User: The target is the copper chaperone CopZ from Bacteroides.

Target sequence: MKTKLILSVFAIFFAINTVSAKEIKSLTLKVEDMMCEIHEAKITNMLRFEKGVKEIKTDVPSRIVIIKYDAEKNTPEKLIKSFEKVKCTAVLVPDTTEKKTDK

Starting nanobody, numbered sequentially along the chain: EVQLVESGGGLVQPGRSLTLSCAASGFTFSEYDMGWYRQAPGKQRELVAAISDGGTNYADSVKGRFTISRDNAKNSIYLQMNSLRPEDTALYYCAAVRPFSRILYWGQGTQVTVSS

Predicted starting complex, target first:
Amino acid sequence: MKTKLILSVFAIFFAINTVSAKEIKSLTLKVEDMMCEIHEAKITNMLRFEKGVKEIKTDVPSRIVIIKYDAEKNTPEKLIKSFEKVKCTAVLVPDTTEKKTDK
Amino acid sequence: EVQLVESGGGLVQPGRSLTLSCAASGFTFSEYDMGWYRQAPGKQRELVAAISDGGTNYADSVKGRFTISRDNAKNSIYLQMNSLRPEDTALYYCAAVRPFSRILYWGQGTQVTVSS
């Protein structure tokens, strides 16, 4: 009776499961307090420290801030509330054309 | 009444340094966020540096060469400009804004010319 213990030397397979924050969502906000580039700079500096924020785009004339973020690490509600840290109010932009509000 | 008075501009050769100063009066200095803007001929005015409770911010073109600082005792901000380049040639303005205010105050500007 042959009792060979075959050591599986090549059980090298583990599931490559890179923990991934791949659900990147976009949040568009109106920030009326962002009237100049000094305000813009303060807002962007604050947002860089928020969890999961990947990209920040701002447009001072339209008062629009667009945030791309990891939905596993943050939410629209938390991001909107974070503007209180810089004494600003952010409001969700409806899916409309009002983003080009005149002065 | 708010006043912002810039000084320290001049003509310098490339690679040299200048320090701009902005003296402020007529407001509670600690309530205001401050910055330096510049406008070159034929270009739009751009923010160069800003200083607030949340720290400092710089335009990419000046990072590592320019430093903004604030002295509350003198009601002043400064812009240290090192390694000056011809493209830094502009009229430099001090600006002040209070959070939530629609009023942005400007100085008259100080000219910086970088030329060989």

Advisor: Every structure and binding outcome here comes from computation rather than measurement.

User: Explain what Gly35Ala does to binding.

Advisor: It is predicted to impair binding. Gly35 in CDR1 grazes the target's Ile38, and with alanine no reliable binding pose emerges. There may be too little room for even a methyl group. The starting design remains the template, the best so far.

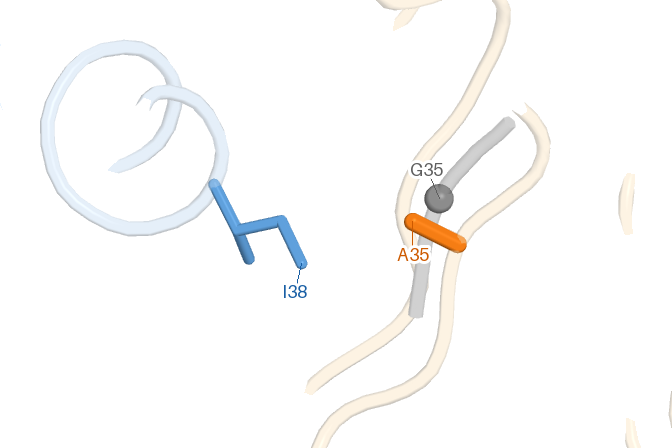
Gly35Ala beside target Ile38, with the old residue gray, the new one orange and the target blue. Each close-up shows one of several predicted models, with close polar atoms joined by dashes; the text follows the consensus of the predictions, so the two can differ.

User: Does the Phe100Arg variant still hold onto the target as well as before?

Advisor: Yes, and it is predicted to hold far better. In CDR3, Phe100 lies against the target's Asp33, Lys87 and Cys88. Arginine keeps the Lys87 contact and hydrogen-bonds to that residue's backbone, which a phenyl ring cannot do. This variant becomes the template.

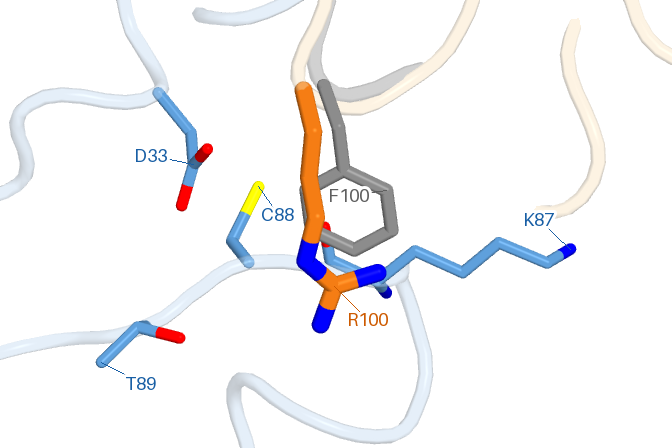
Phe100Arg with target Asp33, Lys87, Cys88 and Thr89.

User: Assess whether Arg100Gly is likely to gain or lose affinity.

Advisor: It is expected to lose affinity. Glycine gives up both interactions with target Lys87 and only brushes Met35 and His39. It may also leave CDR3 too flexible.

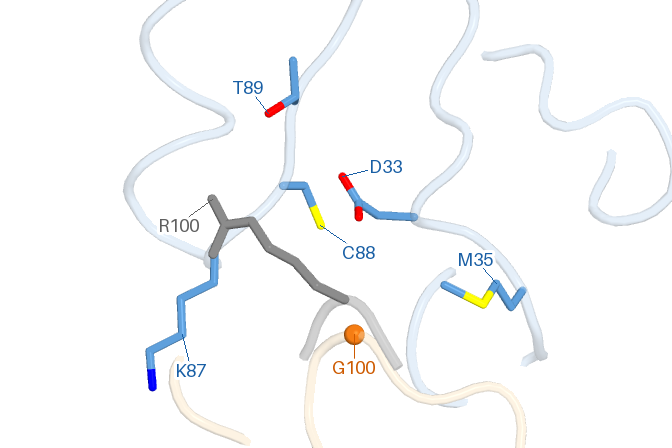
Arg100Gly with target Asp33, Met35 and Lys87.

User: Does Arg102Ser strengthen binding?

Advisor: No, predicted binding gets much weaker. Arg102 in CDR3 rests on the target's Met35, though near the like-charged Arg63. The serine variant has no dependable pose, suggesting that covering Met35 matters more than removing the charge.

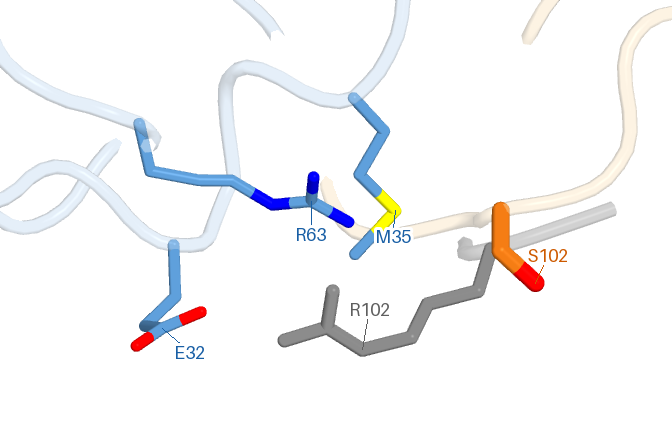
Arg102Ser with target Glu32, Met35 and Arg63.

User: Should Arg102Pro be considered a downgrade from the template?

Advisor: No, it is a predicted upgrade. Proline stays against target Met35 without placing a positive charge near Arg63, and its ring may steady the loop. Elsewhere, binder Tyr37 and Arg100 lose packing against target Glu37 and Lys87, respectively. Pro102 joins the template.

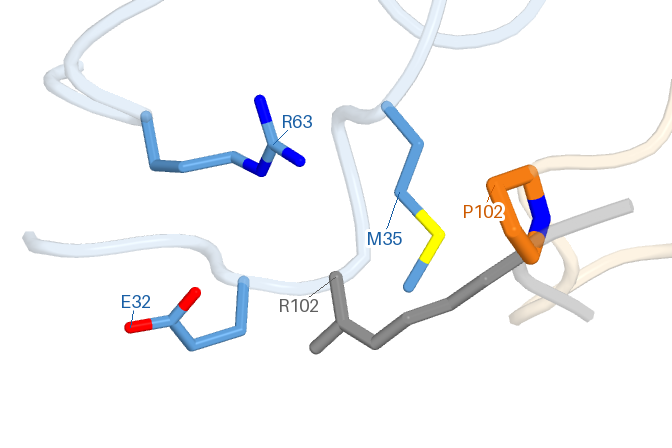
Arg102Pro with target Glu32, Met35 and Arg63.

User: What does Arg100Ala do to binding?

Advisor: It impairs modelled binding. In this template, Arg100 forms a salt bridge with target Asp33 and hydrogen bonds with Thr89 and the Lys87 backbone. Alanine merely touches target Asp33, so the missing polar bonds probably contribute. Packing also disappears between binder Asp33 and target Lys42, and between binder Leu104 and target Cys36.

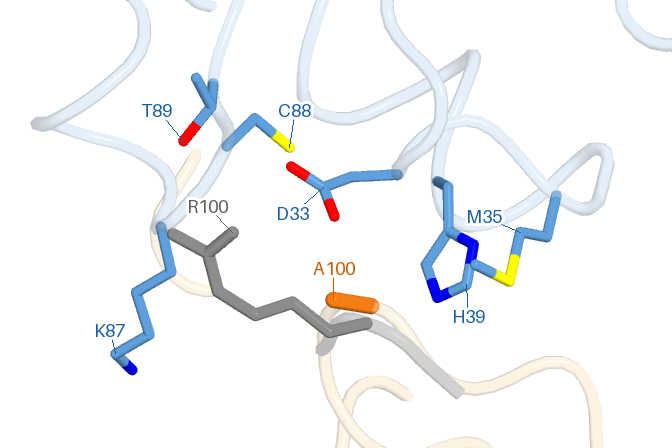
Arg100Ala with target Asp33, Lys87 and Thr89.

User: Does the Asn57Leu variant hold on as well as the template?

Advisor: No, it is predicted to hold less well. Asn57 in CDR2 touches target Ala41 and hydrogen-bonds to its backbone. Leucine spreads across Ala41, Thr44 and Asn45, but broader contact with this partly polar helix surface apparently cannot replace the hydrogen bond.

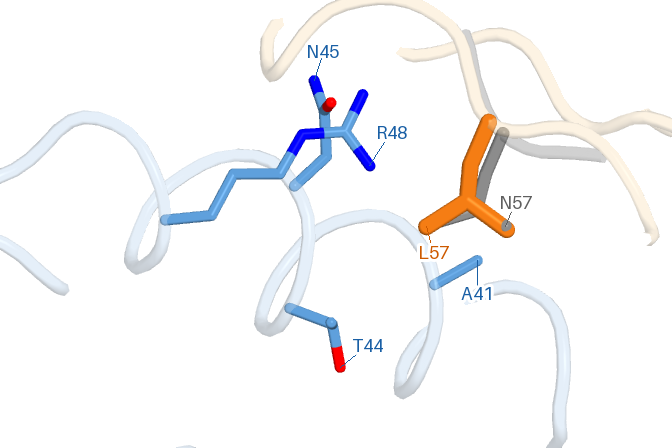
Asn57Leu with target Ala41, Thr44, Asn45 and Arg48.

User: Is Gly54Ile likely to gain or lose affinity?

Advisor: It is expected to gain affinity. Gly54 in CDR2 makes a backbone hydrogen bond to target Asn45. Isoleucine instead settles against Lys42, Asn45 and Met46, plausibly burying more nonpolar surface. Binder Asp53 also switches its salt bridge from target Lys87 to Lys42, and binder Tyr37 regains packing against target Glu37. Ile54 is carried forward.

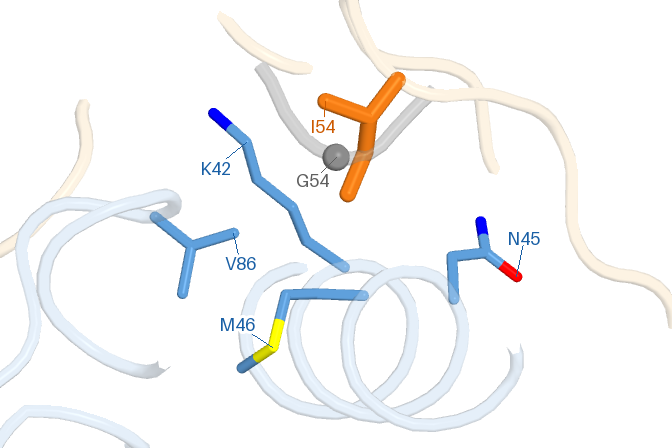
Gly54Ile with target Lys42, Asn45, Met46 and Val86.

User: Does Ser52Gln make binding stronger?

Advisor: No, computed binding is far weaker. Ser52 in CDR2 sits against target Lys42. Glutamine keeps that contact and adds a hydrogen bond to the target's Ile38 backbone, so the contacts do not explain the loss. The longer side chain may crowd the site.

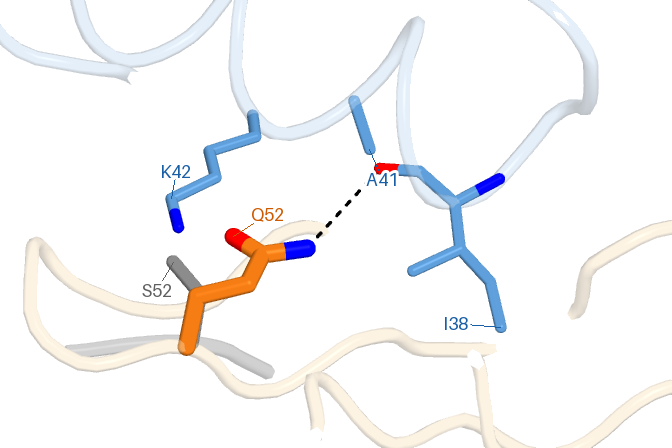
Ser52Gln with target Ile38, Ala41 and Lys42.

User: With Ile54 in the template, is Arg100Ala a downgrade?

Advisor: No, it is predicted to be essentially a lateral move. Alanine still touches target Asp33 but loses the salt bridge to it and both interactions with Lys87. These contacts do not explain the tolerance; perhaps Ile54 makes the binder less reliant on them. The template keeps Arg100.

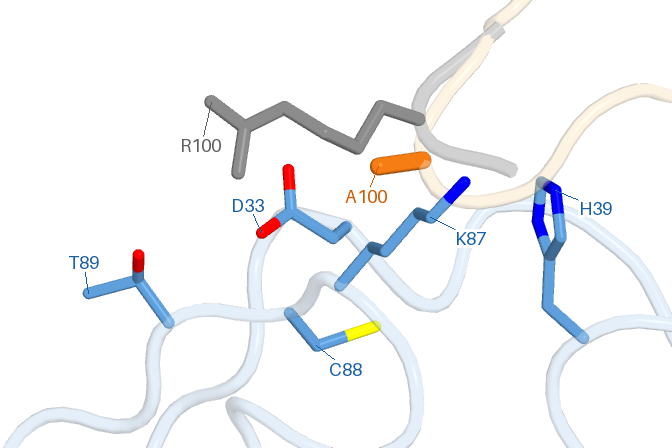
Arg100Ala with target Asp33, His39 and Lys87.

User: Explain how Pro102Leu affects binding.

Advisor: It is predicted to impair binding severely. Both residues lie against target Met35, so contact alone does not account for the difference. Since proline outranks arginine, serine and leucine here, its compact shape or backbone constraint probably matters.

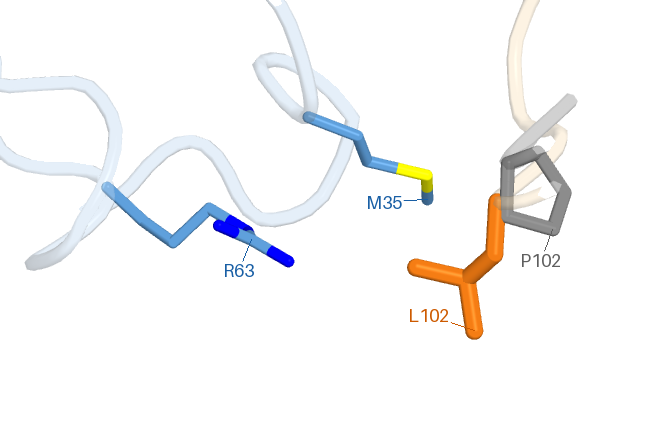
Pro102Leu with target Met35 and Arg63.

User: Does the Leu104Met variant keep its hold on the target?

Advisor: Yes, its predicted hold is about as good. Leu104 in CDR3 now only skims the target's Cys36 and Ile38. Methionine meets both more fully, with no clear benefit, so leucine stays.

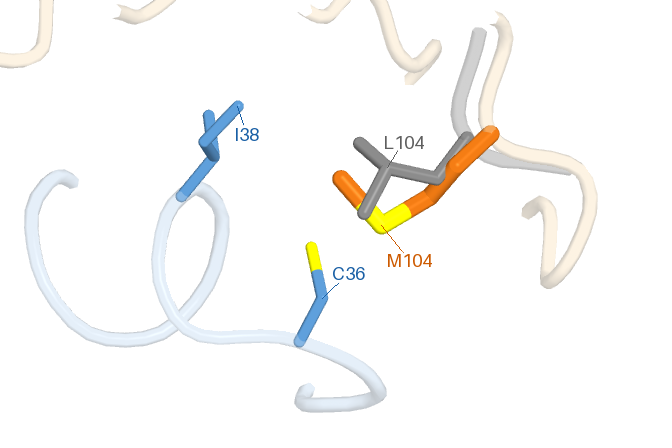
Leu104Met with target Cys36 and Ile38.

User: Assess whether Ser101Leu is likely to raise or lower affinity.

Advisor: It lowers predicted affinity. Ser101 in CDR3 lightly touches target Met35 and His39, while leucine only grazes Met35. The larger hydrophobic side chain seems to find nowhere to bury itself, though such faint contacts explain little.

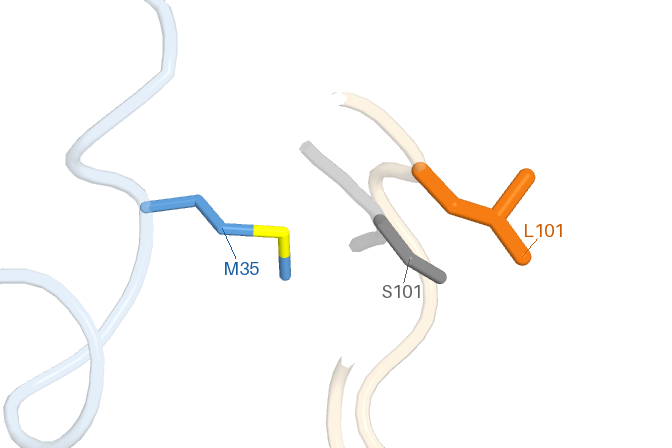
Ser101Leu with target Met35.

User: Does Ala95Phe strengthen binding?

Advisor: No, binding is expected to be much weaker. Ala95, at the base of CDR3, just reaches target Ile38. With phenylalanine the binder cannot be placed reliably, possibly because the ring takes space that Ile38 needs.

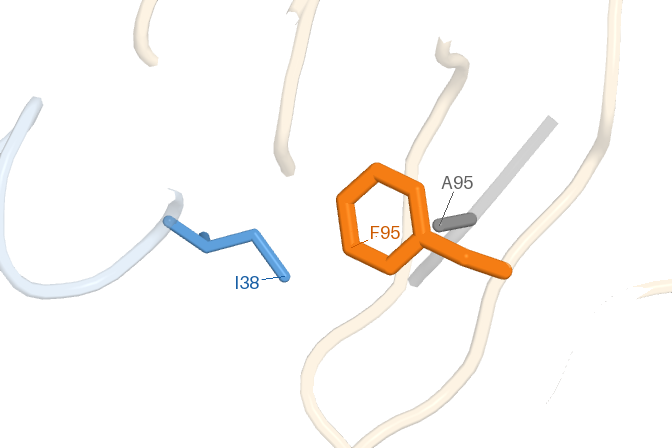
Ala95Phe with target Ile38.

User: Would Ala50Trp count as a downgrade?

Advisor: Yes, a large predicted downgrade. Ala50 in CDR2 makes glancing contact with target Ala41, and the tryptophan variant has no convincing pose. Its bulk probably keeps the target helix from seating.

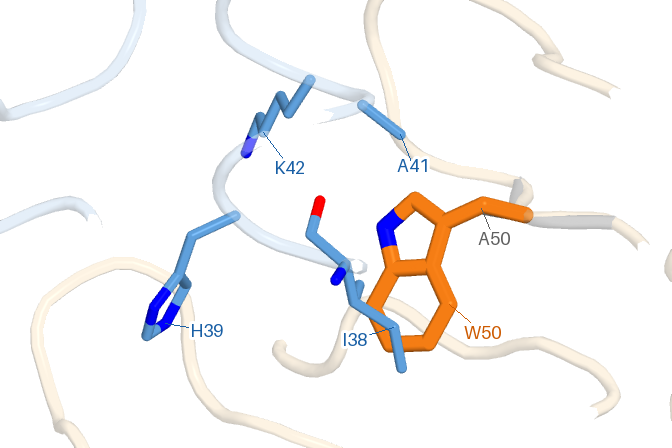
Ala50Trp laid onto the template's pose, with target Ile38, His39, Ala41 and Lys42.

User: What does Gly35Leu do to binding?

Advisor: It sharply impairs predicted binding. Glycine allows light contact with target Ile38, whereas leucine leaves the pose uncertain. As with alanine at this position, lack of room is the likely cause.

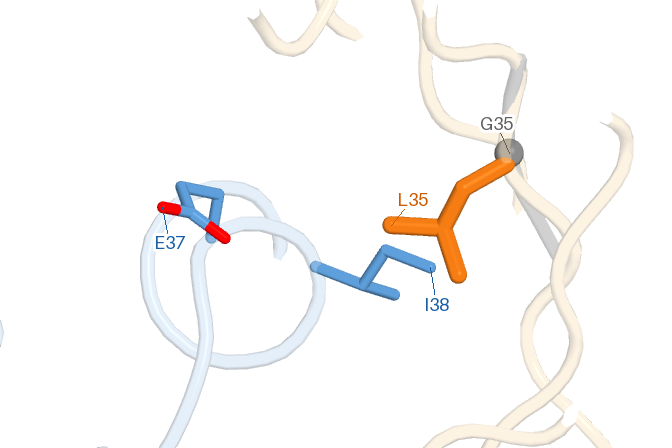
Gly35Leu laid onto the template's pose, with target Glu37 and Ile38.

User: Does the Gly35Pro variant hold on as well as before?

Advisor: No, its modelled hold is far weaker. The slight contact with target Ile38 again gives way to an unreliable pose. Proline adds bulk and removes a backbone hydrogen-bond donor, which could distort the nanobody's strand.

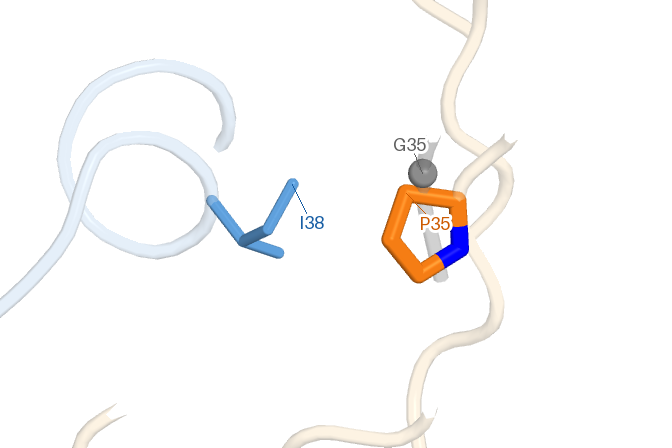
Gly35Pro with target Ile38.

User: Is Leu104Arg likely to gain or lose affinity?

Advisor: Likely neither; predicted affinity holds. Leucine's faint contacts with target Cys36 and Ile38 go, and arginine finds no lasting partner. Neighbors may compensate: the backbone of binder Ser101 hydrogen-bonds to target His39, and binder Ile103 meets Cys36. The template is unchanged.

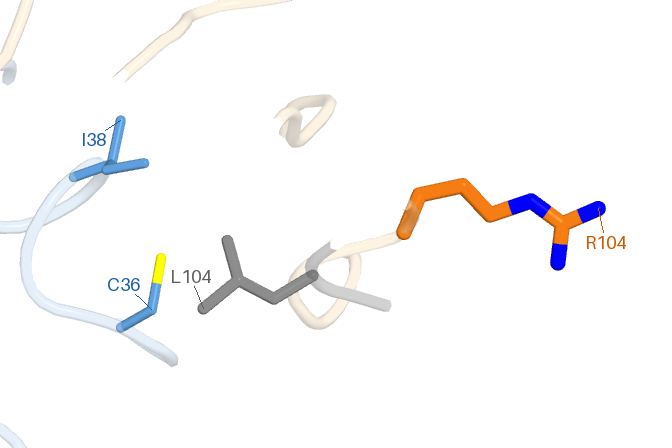
Leu104Arg with target Cys36 and Ile38.

User: Does Ala95Gln strengthen binding?

Advisor: No, predicted binding weakens greatly. Glutamine presses on target Ile38, which alanine only brushes, and binder Ala50 and Arg100 gain contacts with target Ile38 and Cys88, respectively. However, binder Arg98 loses its backbone hydrogen bond to target His39, and Pro102 comes off target Met35. The added bulk may displace CDR3.

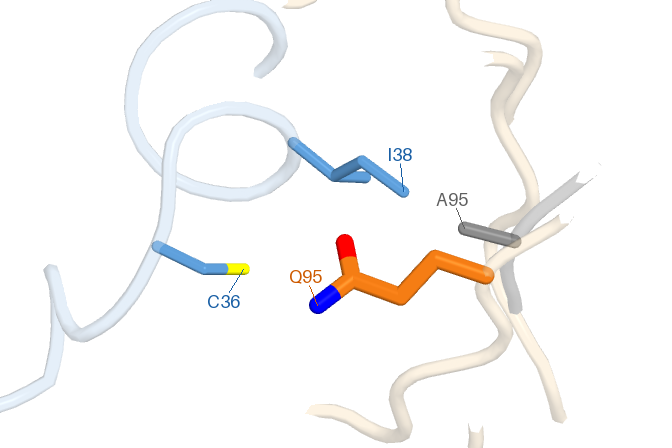
Ala95Gln with target Cys36 and Ile38.

User: Which design ranks best overall, and what does this target want from a binder?

Advisor: The template carrying Gly54Ile, Phe100Arg and Arg102Pro ranks best. It is predicted to bind far better than the start, with moderate confidence in the modelled interface.

Final sequence: EVQLVESGGGLVQPGRSLTLSCAASGFTFSEYDMGWYRQAPGKQRELVAAISDIGTNYADSVKGRFTISRDNAKNSIYLQMNSLRPEDTALYYCAAVRPRSPILYWGQGTQVTVSS

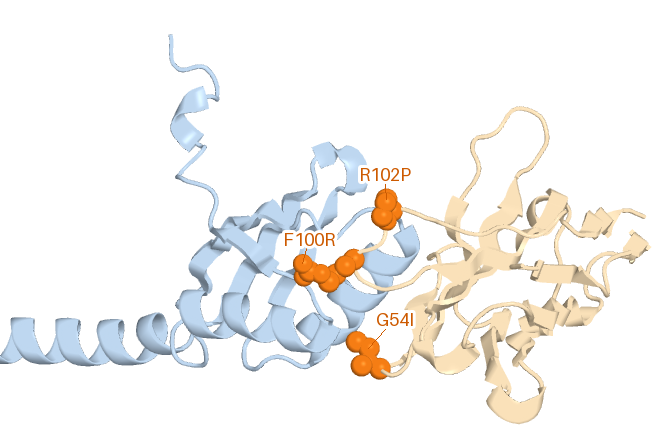
The final complex, with the target pale blue, the binder pale orange and the side chains of Ile54, Arg100 and Pro102 as orange spheres.

Along the target's helical face, the predictions favor hydrophobic packing mixed with polar bonds. Binder Ile54 covers target Lys42, Asn45 and Met46, while binder Asn57, preferred over leucine, hydrogen-bonds to Asn45, as does the backbone of binder Thr56. Other contacts there are untested by mutation: binder Asp33 and Asp53 form salt bridges with target Lys42, framework Tyr37 and Leu47 cover target Glu37 and Ile38, and binder Val97 meets target Cys36, Ile38 and His39.

Against the target's loops, the predictions favor proline at binder position 102, resting on Met35, and arginine at 100, bonding to target Asp33 and the Lys87 backbone, although alanine does about as well once Ile54 is present. Binder position 104 accepts leucine, methionine or arginine.

Above all, the predictions favor avoiding extra bulk at binder Gly35, Ala50, Ser52, Ala95 and Ser101, where every larger replacement tried ranks lower, even when it adds contacts.